How does a small protein grip a surface where oily side chains lie among charged ones? It has to displace water from the site while leaving polar groups either paired or still solvated. The target here, an HTH arsR-type domain-containing protein, poses that problem across helices and their adjoining loops.

Target sequence: MSVKEGPTEISQDDIIILAETFRLLGDASRLRILMFCMRGPRPVGDICEALDLSQSLVSHHLRLLRSARLVKSERQAKQVLYEIADTHVSHVLSDMAKHIAEEQCG

The starting binder, a helical miniprotein of 82 residues: SSRYITRREIRELLEEQAYNPETRFLAGAFVYMVVKLAKKNPEYREIAEFALEQLEEIAREAGLEKYFRPFIEKSRRLLEEQ

Computed backbone of the complex, before any changes:
Amino acid sequence: MSVKEGPTEISQDDIIILAETFRLLGDASRLRILMFCMRGPRPVGDICEALDLSQSLVSHHLRLLRSARLVKSERQAKQVLYEIADTHVSHVLSDMAKHIAEEQCG
Amino acid sequence: SSRYITRREIRELLEEQAYNPETRFLAGAFVYMVVKLAKKNPEYREIAEFALEQLEEIAREAGLEKYFRPFIEKSRRLLEEQ
């Protein structure tokens, strides 16, 4: 049982990880792809059509987003669906986007 | 070494994102998330206050006070709850 205090070490790792995540999202096309995936599971073709982006560009960004664990993929029948992976970050992003849209409306 | 983020790097991230309309939202969201971390982990309070101060300065410099006001107010409210 030694000392059962909560984490006695609060590293900057959490802030570093957050900053790296936000740098990754600081590409307009990549951010648009992530935001689209927040609306639910999407195949690559839907993303390409909705955002008017090439399949090679969308696939490239999805690989980066998946490697950063911001999206996940699931094979369903004959296609792969992509959707948001981490609900905490996506929750905050979704809440802030909705709030800003309401403030800017009018 | 590479696992450490400086105050300068935080300022640069916020500035880069805020001056691009397509990523501007991220600057506000980043500060809010750092403040949320500080609510859970008091050792982050100093860096969260710095990030919020930088966002306020950038907003003023870029003429974006109205845009960033909801982010700043929400973040400040959270800090004051501690």
């Amino acid at each position: 049982m030694s000392v059962k205090e909560g984490p006695t070490e609060i590293s900057q790792d959490d802030i570093i990880i957050l900053a790296e995540t936000f740098r990754l999202l600081g590409d307009a096309s990549r951010l648009r792809i992530l935001m689209f995936c927040m609306r639910g599971p999407r195949p690559v073709g839907d993303i390409c059509e909705a955002l008017d982006l090439s399949q090679s560009l969308v696939s490239h960004h999805l690989r980066l987003l998946r490697s950063a664990r911001l999206v996940k993929s699931e094979r369903q029948a004959k296609q792969v669906l992509y959707e948001i992976a981490d609900t905490h970050v996506s929750h905050v992003l979704s809440d802030m986007a909705k709030h800003i849209a309401e403030e800017q409306c009018g | 070494s590479s696992r450490y983020i400086t105050r300068r790097e935080i300022r640069e991230l916020l500035e880069e994102q805020a001056y691009n309309p397509e990523t501007r939202f991220l600057a506000g969201a980043f500060v809010y998330m750092v403040v949320k971390l500080a609510k859970k982990n008091p050792e982050y309070r100093e860096i969260a206050e710095f990030a919020l101060e930088q966002l306020e300065e950038i907003a003023r410099e870029a003429g974006l006070e109205k845009y960033f006001r909801p982010f700043i107010e929400k973040s400040r409210r959270l800090l004051e709850e501690q």

All structures here are computed, so every effect on binding is a prediction rather than a measurement. Mutations are always in the binder, and each variant is built on and compared with the baseline, the best design up to that point.

## Methionines at 26 and 34

What happens when helix 2 takes both L26→M and V34→M?

Result: The variant ranks far lower, and the starting design remains the baseline. M26 keeps the leucine's contacts with target F22, L25 and L31 and adds L93, while M34 presses on target I15, which valine only grazed. Binder Y67 loses target I100. The longer, flexible chains may fit poorly despite their reach, but neither can be blamed alone.

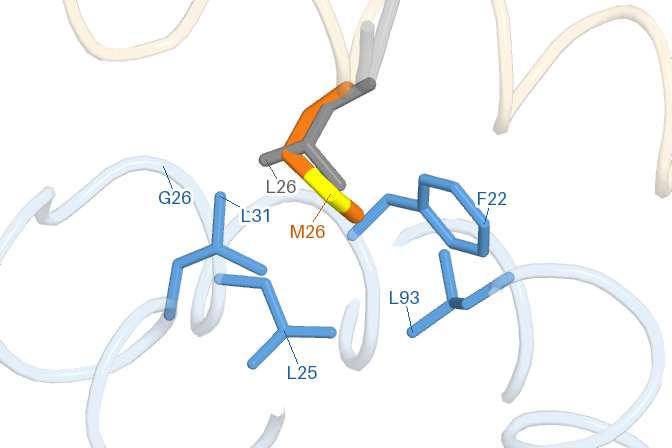
L26→M, with the old side chain in gray, the new one in orange, and target F22, L25, G26, L31 and L93 in blue. Each close-up shows one of several predicted models, with close polar atoms joined by dashes; a bond that most other predictions lack is treated as absent in the text.

## Aromatics at 33 and 71

How does M33→F in helix 2 fare alongside F71→Y in helix 4?

Result: The pair is expected to reduce affinity and is dropped. F33 retains target L18 and V92 but gives up F22 and V89, whereas Y71 still meets target M96 and I100. Contacts shift elsewhere too, leaving the cause unresolved.

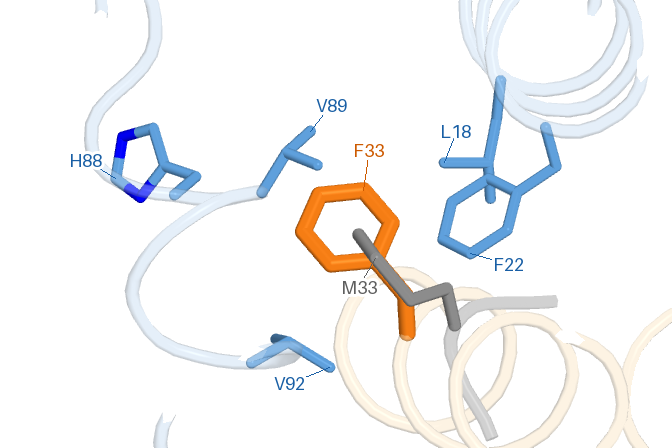
M33→F beside target L18, F22, H88, V89 and V92.

## Valine at 23

What does T23→V do in the loop before helix 2?

Result: It is expected to enhance affinity, and V23 joins the baseline. Threonine lay against target G26; valine keeps that contact and reaches target L31, as binder F25 now does too. Swapping a hydroxyl for a methyl preserves the branched shape and probably suits the nonpolar leucine better.

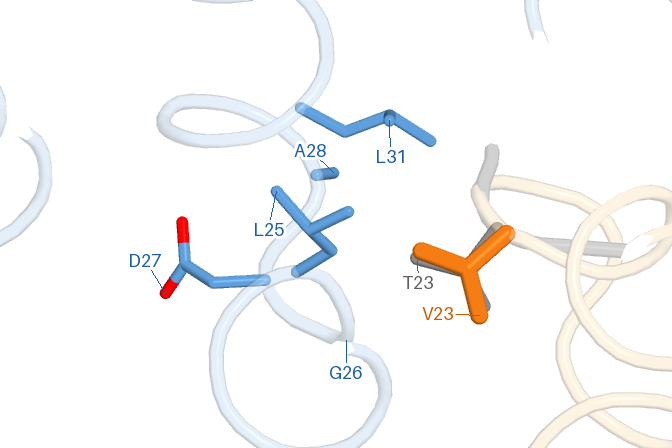
T23→V near target L25, G26, D27, A28 and L31.

## Histidine at 26, asparagine at 44

What follows from L26→H in helix 2 with Y44→N in helix 3?

Result: Predicted affinity falls sharply, and neither mutation is kept. The variant has no reliable modelled placement on the target. In the baseline, L26 nestles among target F22, L25 and L31, while Y44 covers target I15 and hydrogen-bonds to D14 and the backbone of I10 and S11. More polar replacements plausibly weaken both patches.

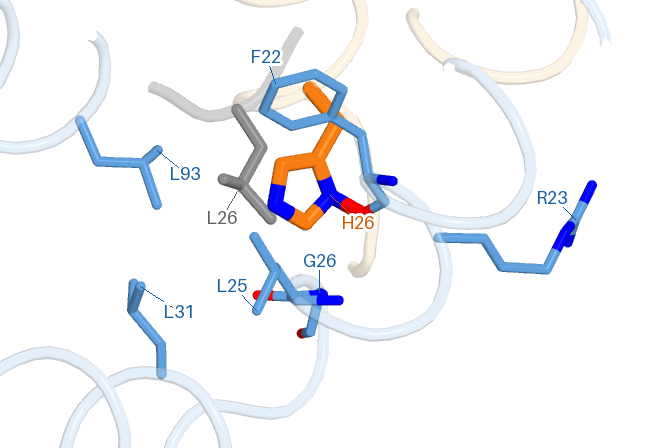
L26→H with target F22, L25, L31 and L93.

## Phenylalanine at 32

Does Y32→F in helix 2 change the ranking?

Result: The ranking is essentially unchanged, so Y32 stays. Either ring rests on target V92 and M96, suggesting that the hydroxyl contributes little there.

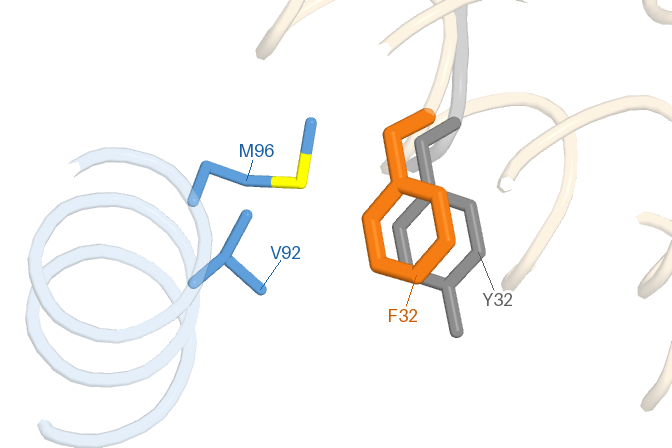
Y32→F next to target V92 and M96.

## Glutamates at 4 and 13

What comes of Y4→E in the N-terminal loop plus L13→E in helix 1?

Result: This variant ranks far lower and is discarded. Its position on the target is uncertain, so only the old contacts offer clues. Y4 merely brushes target Q12 and I16, but L13 lies against target A19, F22 and R23, making a charge at 13 the likelier problem.

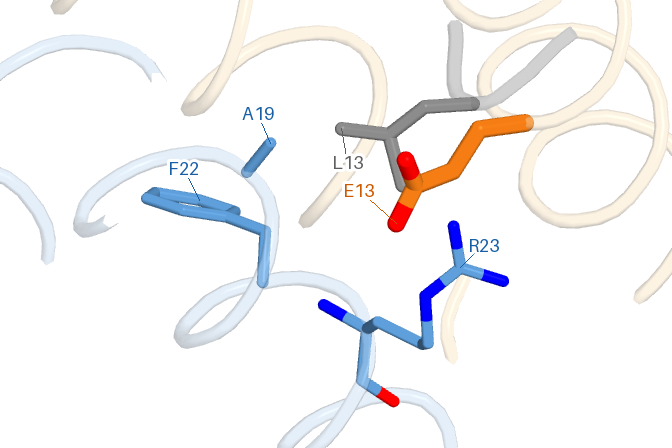
L13→E from the double mutant, with target A19, F22 and R23.

## Glutamate at 13 alone

And what does L13→E do by itself?

Result: It is expected to reduce affinity greatly, so L13 stays. E13 forms a salt bridge with target R23 but abandons A19 and F22, and binder Y44 loses its hydrogen bond to target D14. The new charge pair apparently cannot repay the loss of leucine's nonpolar packing.

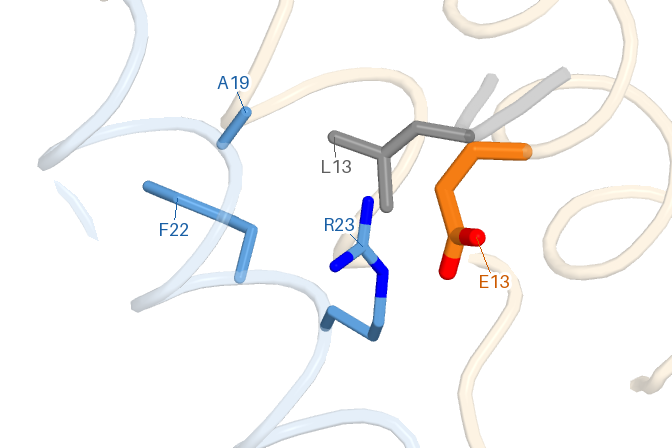
L13→E alone, with target A19, F22 and R23.

## Methionine at 32

How does Y32→M in helix 2 compare with the baseline?

Result: It ranks lower and is set aside. Methionine holds on to target M96 but misses V92, and binder K74 also parts from target M96. Since phenylalanine was tolerated, a broad ring seems to be what spans these two target residues.

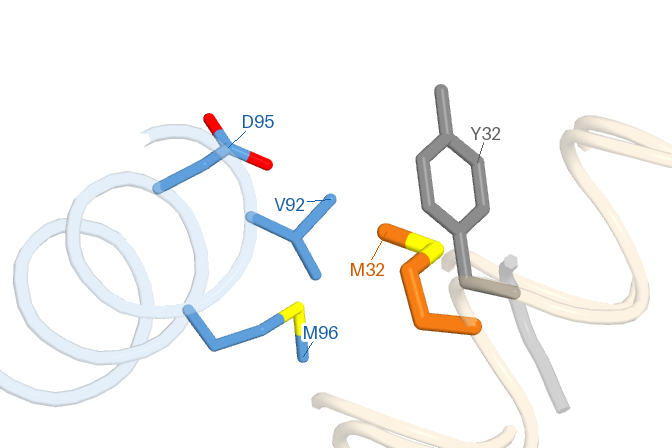
Y32→M beside target V92, D95 and M96.

## Isoleucine at 13, proline at 25

What is the effect of L13→I in helix 1 with F25→P early in helix 2?

Result: Together they are expected to reduce affinity, and the baseline stands. I13 keeps target A19 and R23 but loses F22. Where F25 reached target L31, M35, L93 and I100, the compact proline meets M96 and I100. Either loss of nonpolar coverage could matter, as could proline's constraint on the backbone.

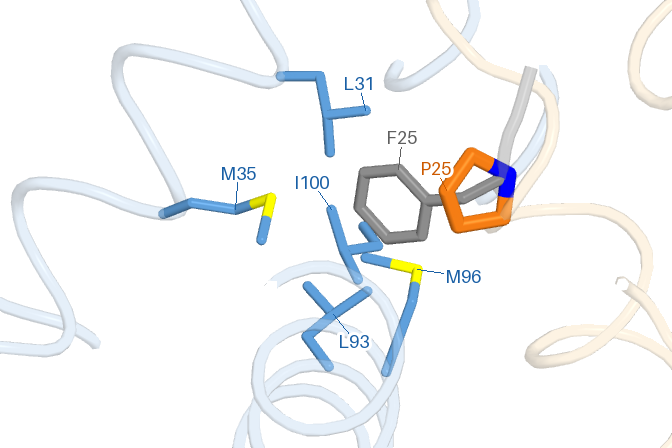
F25→P with target L31, M35, L93, M96 and I100.

## Tyrosine at 33

Where does M33→Y in helix 2 rank?

Result: It ranks about level with the baseline and is not adopted. Tyrosine preserves methionine's contacts with target L18, F22, V89 and V92 and adds H88, while binder V23 and F25 lose target L31. A ring evidently fits here, so bulk alone is unlikely to explain the earlier result with F33.

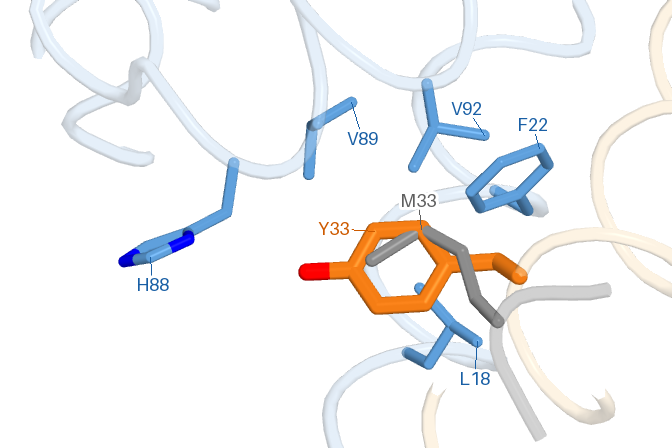
M33→Y among target L18, F22, H88, V89 and V92.

## Asparagine at 30, tyrosine at 37

What if helix 2 carries F30→N and L37→Y?

Result: A large drop in affinity is predicted, and both are rejected. No dependable bound arrangement emerges. In the baseline, F30 covers target L18, A19 and F22, and L37 touches target D14. A small amide probably serves that oily patch poorly, though the bulkier Y37 may contribute.

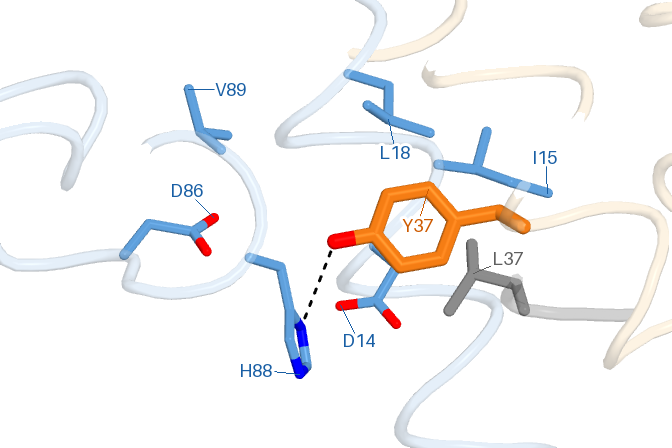
L37→Y near target D14, I15, L18, D86, H88 and V89.

## Glutamine at 13, isoleucine at 30

How do L13→Q in helix 1 and F30→I in helix 2 fare together?

Result: They rank far lower and are not carried forward. The modelled complex is too uncertain to show new contacts. L13 and F30 both normally meet target A19 and F22, so making one polar and shrinking the other may uncover their shared patch.

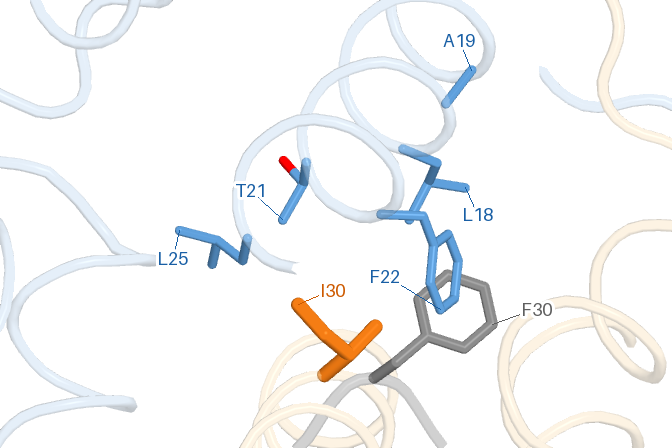
F30→I with target L18, A19, T21, F22 and L25.

## Threonine at 23, methionine at 78

What happens with the loop reversion V23→T plus L78→M in helix 4?

Result: The combination is expected to reduce affinity, so V23 and L78 remain. T23 keeps target G26 but loses L31, and binder F25 slips off target L31 and M35. Neither residue at 78 contacts the target consistently. This agrees with the earlier preference for valine, although an indirect effect of M78 is possible.

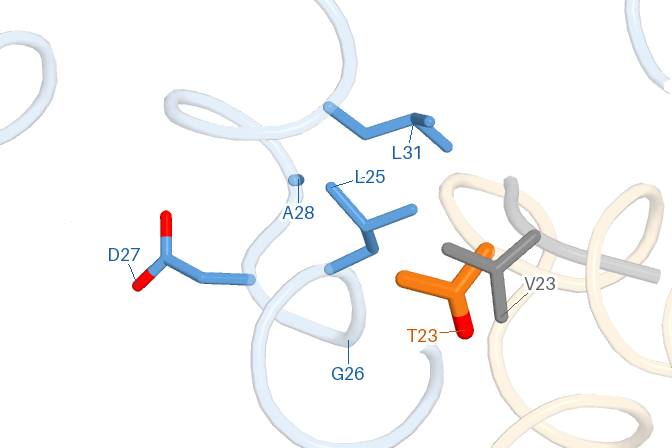
V23→T near target L25, G26, D27, A28 and L31.

## Isoleucine at 17

What does Q17→I do in helix 1?

Result: Predicted affinity holds roughly steady, and Q17 is retained. Glutamine hydrogen-bonds to the backbone of target F22, whereas isoleucine makes nonpolar contact with the same residue. One interaction may offset the other.

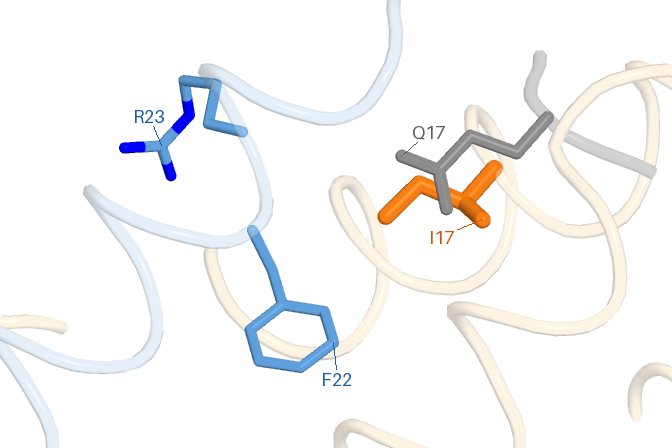
Q17→I beside target F22 and R23.

## Arginine at 44

How does helix 3 respond to Y44→R?

Result: The variant ranks about the same, leaving Y44 in place. Arginine gives up hydrogen bonds to target I10 and D14, but keeps the one to the S11 backbone and lies along S11, Q12 and I15. Its long chain and polar tip seem to cover much of tyrosine's role.

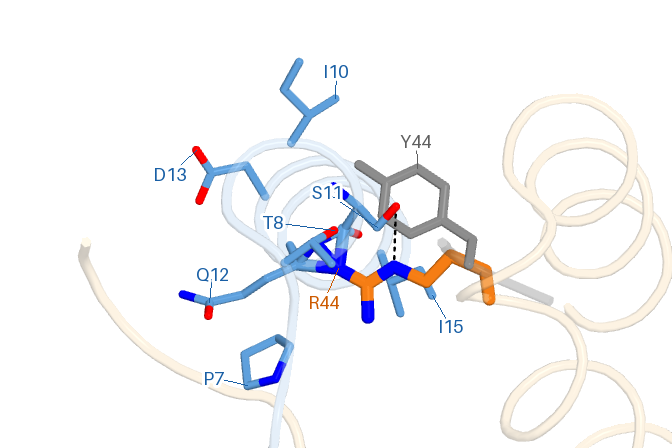
Y44→R with target I10, S11, Q12, D13 and I15.

## Serine at 70

What is the outcome of P70→S in helix 4?

Result: Little change in affinity is expected, and the baseline keeps P70. Proline leans on target H99, while serine only skims H99 and E103, so this side-chain contact appears dispensable.

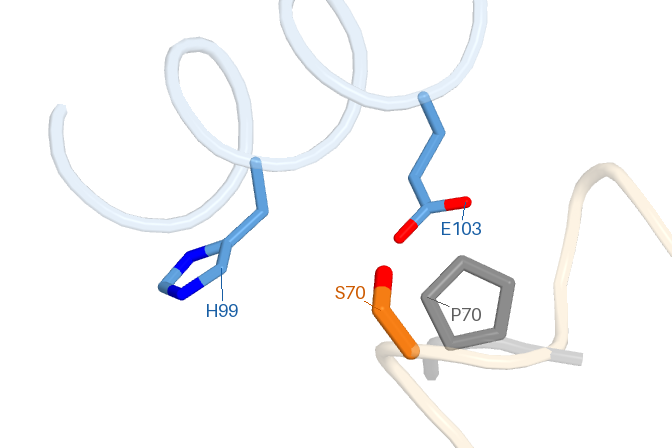
P70→S next to target H99 and E103.

## Leucine at 17, isoleucine at 30

What comes of pairing Q17→L in helix 1 with F30→I in helix 2?

Result: The pair ranks far lower and is dropped. Its placement on the target is unresolved. The mutations remove the amide that bonds to target F22's backbone and the ring that covers target L18, A19 and F22. Because position 17 tolerated isoleucine, suspicion falls on F30→I, though no variant isolates it.

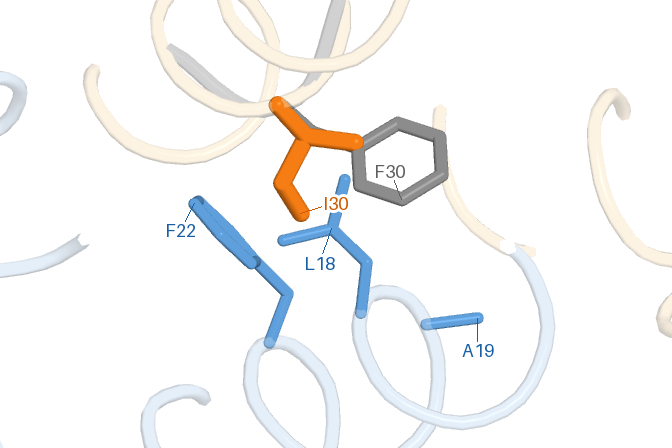
F30→I with target L18, A19 and F22, shown with the variant laid onto the earlier design's pose.

## Alanine at 33, lysine at 43

How do M33→A in helix 2 and E43→K in helix 3 compare with the baseline?

Result: They are expected to enhance affinity, and both enter the baseline. A33 still touches target L18, F22 and V92, though no longer V89. E43 rested on target P7, whereas K43 just grazes target Q12. Binder F25 shifts from target L31 toward M96 and A97, and binder V23 adds target D27. Alanine may let the helix settle differently, and lysine may suit the acidic stretch of target nearby, but the contacts do not establish which mutation helps.

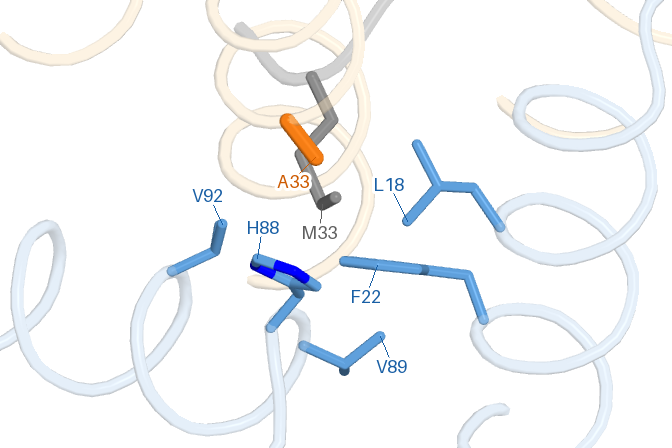
M33→A beside target L18, F22, H88, V89 and V92.

## The resulting design

The best design overall carries T23→V, M33→A and E43→K. It ranks far higher than the start, and its interface is predicted with confidence.

Final sequence: SSRYITRREIRELLEEQAYNPEVRFLAGAFVYAVVKLAKKNPKYREIAEFALEQLEEIAREAGLEKYFRPFIEKSRRLLEEQ

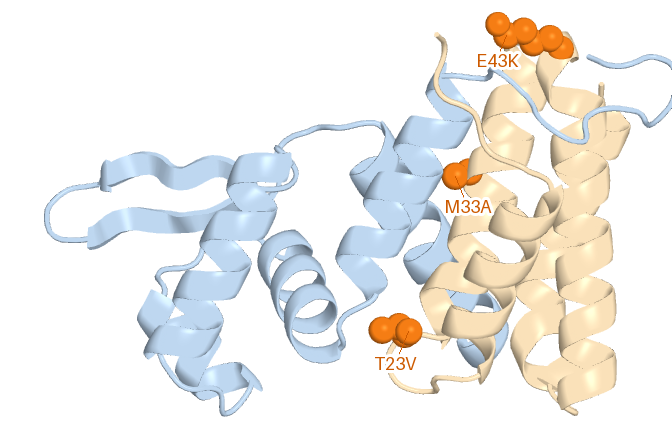
The whole final complex, with the target in pale blue, the binder in pale orange, and the side chains from T23→V, M33→A and E43→K as orange spheres.

## What does this target want from a binder?

The predictions favor nonpolar coverage of the target patch formed by L18, A19, F22, L25 and L31. The binder supplies it with leucines at 13 and 26, phenylalanine at 30 and valine at 23. Single mutations support the choices at 13 and 23, while the evidence for 26 and 30 comes from pairs.

Along the target helix bearing V92, M96 and A97, they favor a ring at binder position 32 and, less certainly, at 25. Position 33 accepts methionine or tyrosine, and ranks highest as alanine combined with K43. Near target I15, binder position 44 can be tyrosine or arginine, both able to pack and hydrogen-bond. Binder positions 17 and 70 also show some latitude.

The predictions argue against polar or charged residues at 13, 26 and 30, even when a salt bridge is available, and against giving up the rings at 30 and 32. Extra reach is no guarantee either, since a larger side chain can touch more of the target without raising predicted affinity.